Researcher: The target is large ribosomal subunit protein mL53 from Hyloidea: MAAAKGMNVVLKSVRSISVRLCPLRPNVQSTREFLEVINIKKIRTTNTNCKIDVDVRHDNSEPVVDILFGDGERLVIKSENVTCKEMLAKLSAVCSTKDQQAKEKK

The starting nanobody, numbered sequentially rather than by an antibody scheme, is: QVQLVESGGGLVQAGGSLRLSCVVSGSTISTNTMGWYRQAPGKQRELVAAIFSGGIPGYVDSVKGRFTISKDNAKKTVYLQMNSLKPEDTADYFCNLIRYGRGIRNVWGQGTQVTVSS

Where does it sit?

Modeller: It covers the target's loop around P23 and L24, helix residues R32, L35 and N39, and a strand carrying V54 and V56. Every structure and outcome here is a computed prediction, with no laboratory measurement behind it.

Researcher: The first trial combines Y59K and Y100W. What do those tyrosines touch?

Modeller: In CDR2, Y59 makes a backbone hydrogen bond with target V56. In CDR3, Y100 hydrogen-bonds to target P23's backbone and rests against R32. With both replaced, predicted affinity decreases sharply, and no reliable pose emerges. Losing Y100's hydroxyl may matter, but either mutation could be responsible.

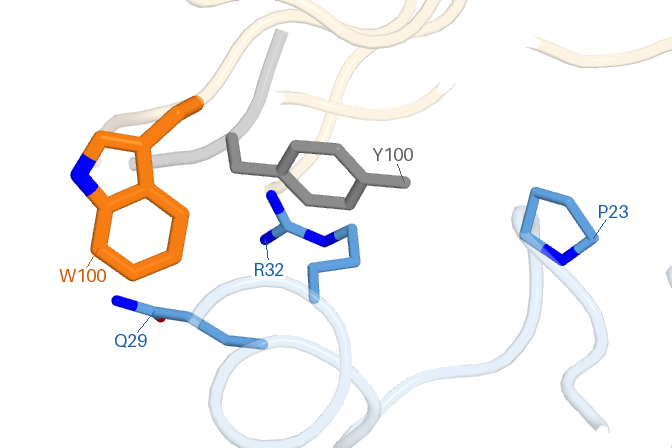
Y100W is overlaid on the earlier pose near target P23, Q29 and R32, with the old side chain gray, the new orange and the target blue. These views use one predicted model apiece and draw its polar contacts as dashes; the description keeps to bonds found in a majority of the models.

Researcher: What about F52D with G58L, both in CDR2?

Modeller: F52 nestles among target L21, P23, R32, V54 and V56, while G58 grazes the two valines. The modelled interface deteriorates severely, leaving the binder's placement uncertain. Aspartate probably suits this greasy patch poorly, and leucine may crowd the strand.

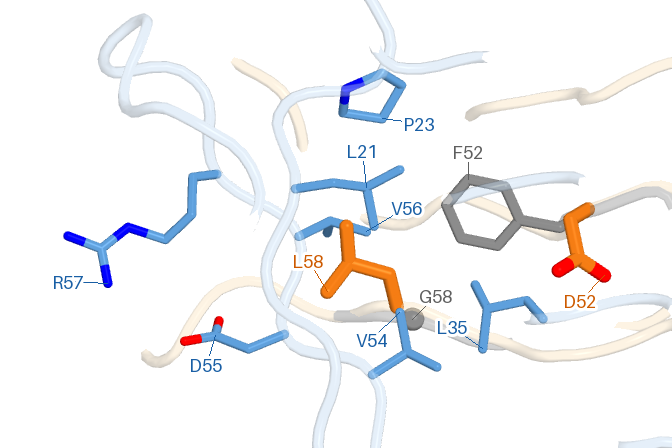
F52D and G58L are overlaid on the earlier pose near target L21, P23, V54 and V56.

Researcher: And F52Y with Y100P?

Modeller: These alter the two rings flanking target P23 and R32. Predicted affinity decreases, without a trustworthy pose. Proline removes Y100's hydrogen bond and constrains the loop, while tyrosine brings a hydroxyl to a nonpolar patch; either could hurt.

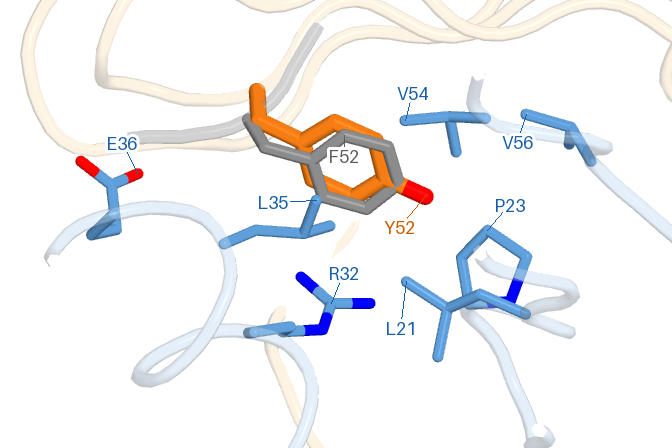
F52Y is shown with target L21, P23, R32, V54 and V56.

Researcher: How do S53A and G55D fare in CDR2?

Modeller: S53 only brushes target E36, and G55 has no consistent partner. The modelled interface improves, and both mutations are carried forward. Their contacts are essentially unchanged and don't explain the gain.

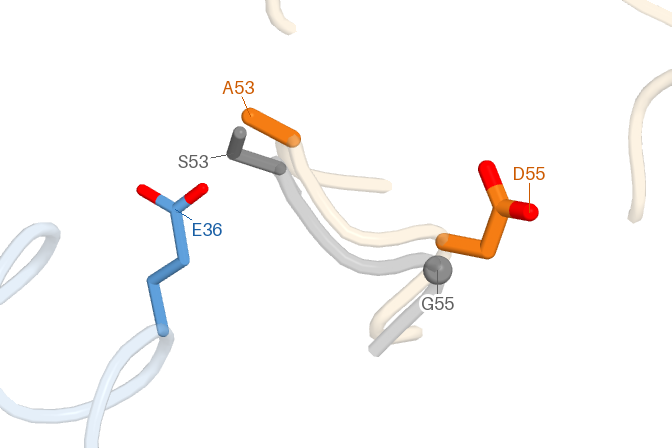
S53A and G55D are shown with target E36.

Researcher: What happens with N96E and I98V in CDR3?

Modeller: N96 skims target L24, and I98 lies against P23 and L24. There is a large decrease in predicted affinity, with no dependable pose. A charge beside the target's leucine could be costly, as could the shorter hydrophobic side chain.

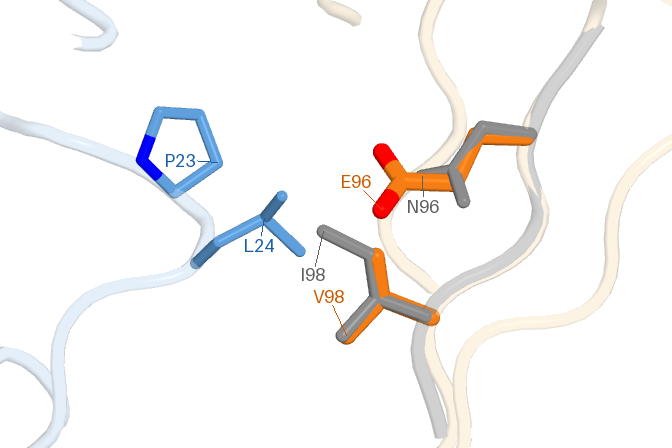
I98V and N96E are overlaid on the earlier pose beside target P23 and L24.

Researcher: And T31S with T33I in CDR1?

Modeller: T31 has no lasting contact, and T33 lightly touches target P23 and R32. The modelled interface deteriorates markedly. I33 now presses on both, and S31 gains a backbone hydrogen bond to R32. However, binder L47 and F52 lose P23, and Y59 loses a backbone bond that the best design so far makes with target V54. The new contacts may displace more useful ones.

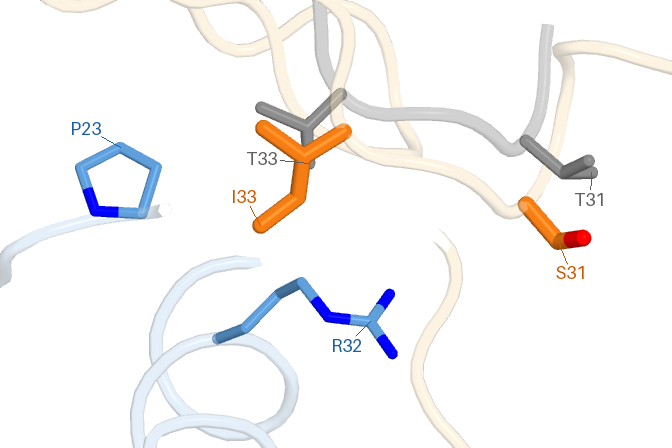
T33I and T31S are shown with target P23 and R32.

Researcher: What does G58S with Y100L do?

Modeller: G58 sits at the edge of target V54 and V56, while Y100 engages P23 and R32. Predicted affinity decreases steeply, and the pose is unresolved. Leucine cannot supply tyrosine's hydrogen bond, and the strand may leave little room beyond glycine.

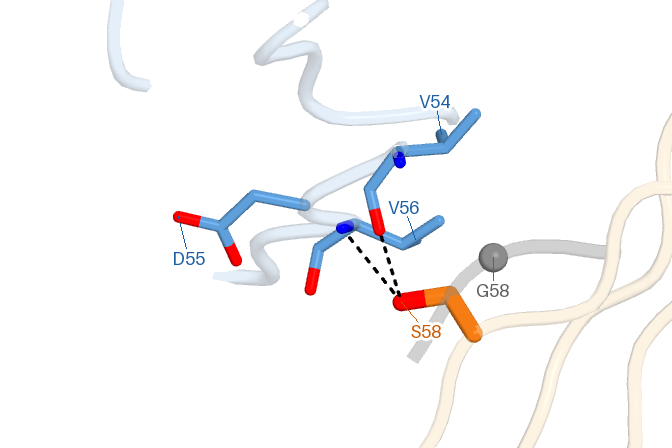
G58S is shown with target V54, D55 and V56.

Researcher: How about F52L with I56L?

Modeller: In the best design so far, F52 touches target L21, P23, R32 and V56, and CDR2's I56 leans on L35 and N39. The modelled interface deteriorates greatly, with no convincing pose. Both positions stay hydrophobic, so shape may matter at one or both.

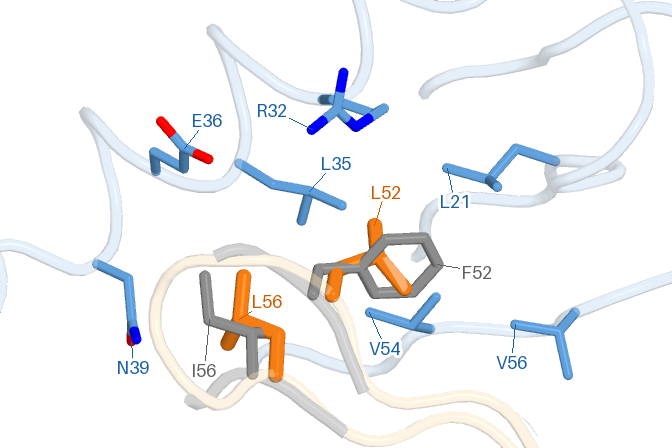
F52L and I56L are shown with target L21, R32, L35, N39 and V56.

Researcher: And I56L alone?

Modeller: This isolates the residue against target L35 and N39. Predicted affinity holds about steady, so the mutation is not kept. Leucine retains both contacts and adds target V54, while gains and losses elsewhere apparently balance. That points to F52L as the likelier problem in the previous trial.

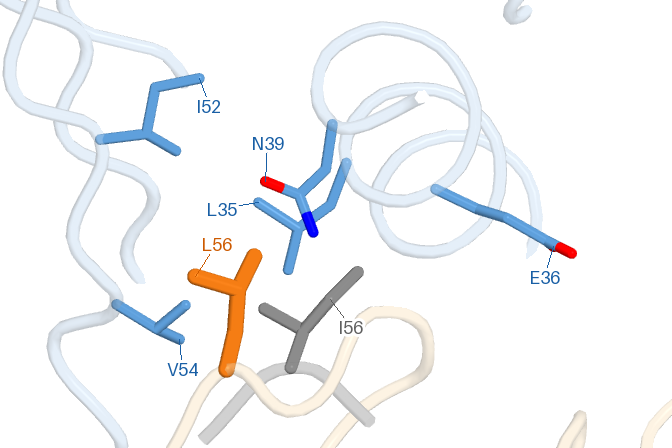
I56L is shown with target L35, N39 and V54.

Researcher: What about N106Q in CDR3?

Modeller: N106 only just reaches target L24. Predicted affinity increases, and this becomes the best design so far. Q106 settles against L24, although binder I98 loses target P23. Glutamine's extra methylene probably supplies the reach to cover the leucine.

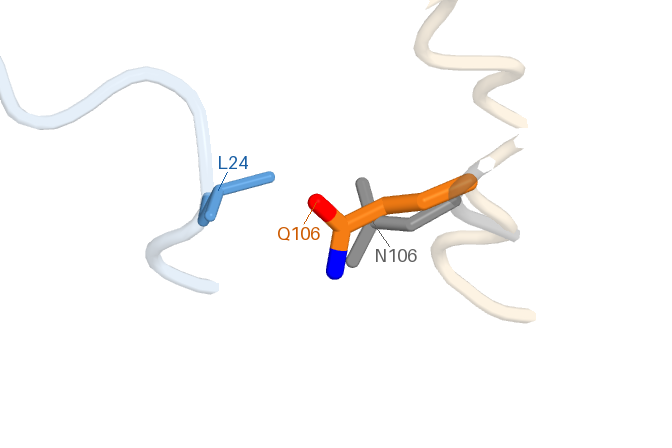
N106Q is shown beside target L24.

Researcher: And P57R in CDR2?

Modeller: P57 has a glancing contact with target V54. The modelled interface deteriorates. Arginine touches V54 just as lightly, so the contacts offer no explanation; proline's rigidity may help shape the loop.

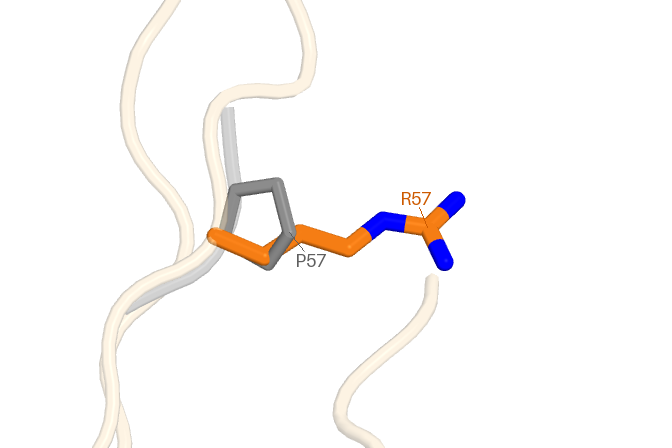
P57R is shown with no target residue near enough to draw.

Researcher: How does A53Y do?

Modeller: Binder A53 is at the fringe of target E36. With tyrosine there, predicted affinity decreases. The ring lies against E36 and M1, but covering a charged residue and a possibly mobile chain end may bring little benefit.

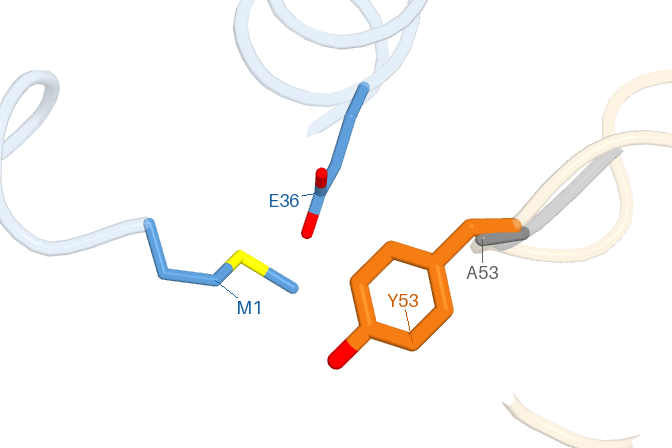
A53Y is shown with target M1 and E36.

Researcher: What about I56V with Y100K?

Modeller: I56 meets target L35 and N39, and Y100 holds P23's backbone and R32. The modelled interface deteriorates. The valine keeps only N39, and K100 forms a salt bridge with target E36 in place of tyrosine's contacts. Binder K64 also loses a salt bridge with target D53, and Q106 leaves L24. The new charge pair apparently cannot offset these losses.

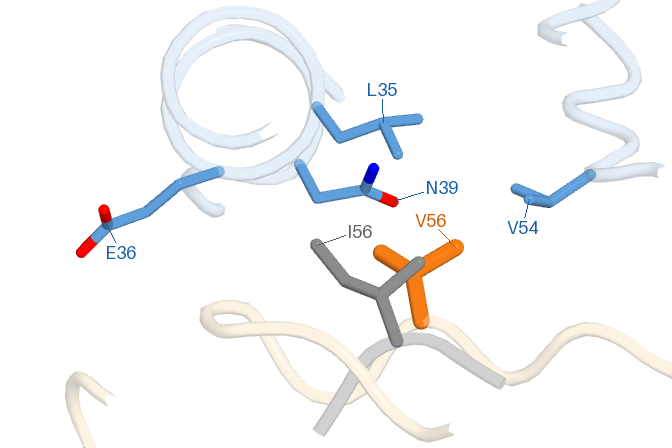
I56V is shown with target L35, E36, N39 and V54.

Researcher: And I56V with T28D?

Modeller: T28, in CDR1, has no regular target contact, while I56 rests on L35 and N39. Predicted affinity increases, and both mutations are kept. The valine preserves both contacts and D28 finds no steady partner, so the cause is unclear. Since valine is tolerated here, Y100K looks the likelier liability in the previous trial.

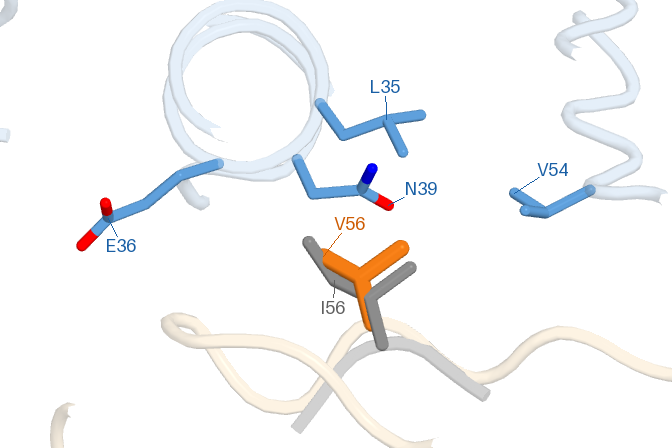
I56V is shown with target L35, E36, N39 and V54.

Researcher: What does F52L with P57L give?

Modeller: F52 contacts target L21, P23, R32 and V56, and P57 grazes V54. The modelled interface deteriorates heavily. L52 keeps L21 and P23, adds V54 and a backbone hydrogen bond to R32, but loses target V56. L57 still only grazes V54. Binder T31 and T33 gain hydrogen bonds to R32, yet Y59 loses both backbone bonds to the target strand. Either mutation might shift CDR2 and break that pairing.

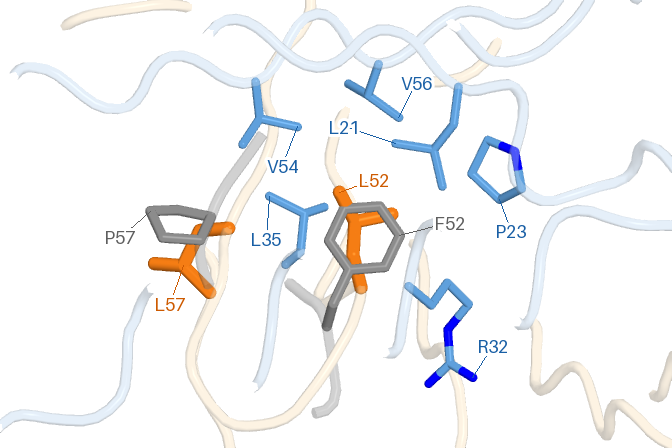
F52L and P57L are shown with target L21, P23, R32, V54 and V56.

Researcher: And A50Q with F52I?

Modeller: A50, in CDR2, sits lightly against target P23 and V56, both of which F52 also covers. Predicted affinity decreases drastically, and no credible pose remains. Glutamine may be too bulky and polar there, and isoleucine lacks the ring's broad face.

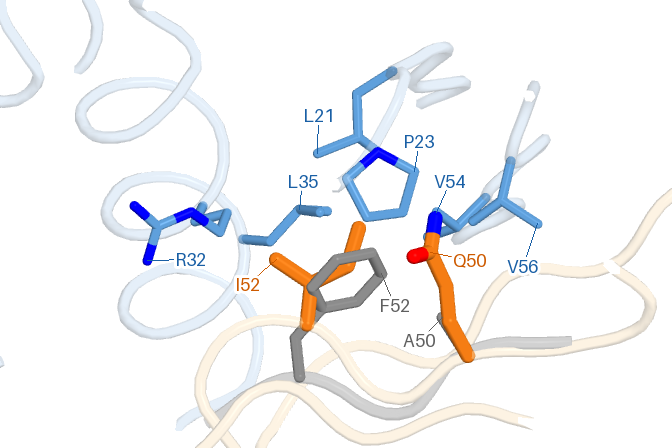
F52I and A50Q are overlaid on the earlier pose near target L21, P23, R32 and V56.

Researcher: Which design is best overall?

Modeller: The one carrying T28D, S53A, G55D, I56V and N106Q. Its modelled interface is confident and greatly improved over the start: QVQLVESGGGLVQAGGSLRLSCVVSGSDISTNTMGWYRQAPGKQRELVAAIFAGDVPGYVDSVKGRFTISKDNAKKTVYLQMNSLKPEDTADYFCNLIRYGRGIRQVWGQGTQVTVSS

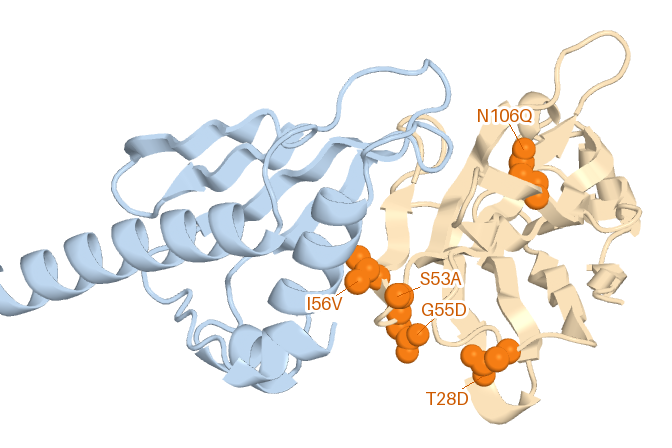
The final complex has the target in pale blue, the binder in pale orange and the mutated side chains as orange spheres.

Researcher: So what does this target want from a binder?

Modeller: The predictions favor phenylalanine at binder position 52, over target L21, P23, R32 and V56, and tyrosine at 100, bonding to P23's backbone and resting on R32. Every variant replacing either fares worse, though each carries a second mutation.

They also favor backbone pairing between Y59 and target V54 and V56, supported by framework L47 and V60 and by K64's salt bridge to target D53. Target L24 suits the hydrocarbon portions of I98, I104 and Q106. Binder position 56 accepts valine, isoleucine or leucine against L35 and N39.

The predictions argue against replacing P57 or putting a large ring at 53, and less directly against enlarging A50 or G58. Above all, they disfavor extra contacts that come at the expense of the central packing or the backbone pairing.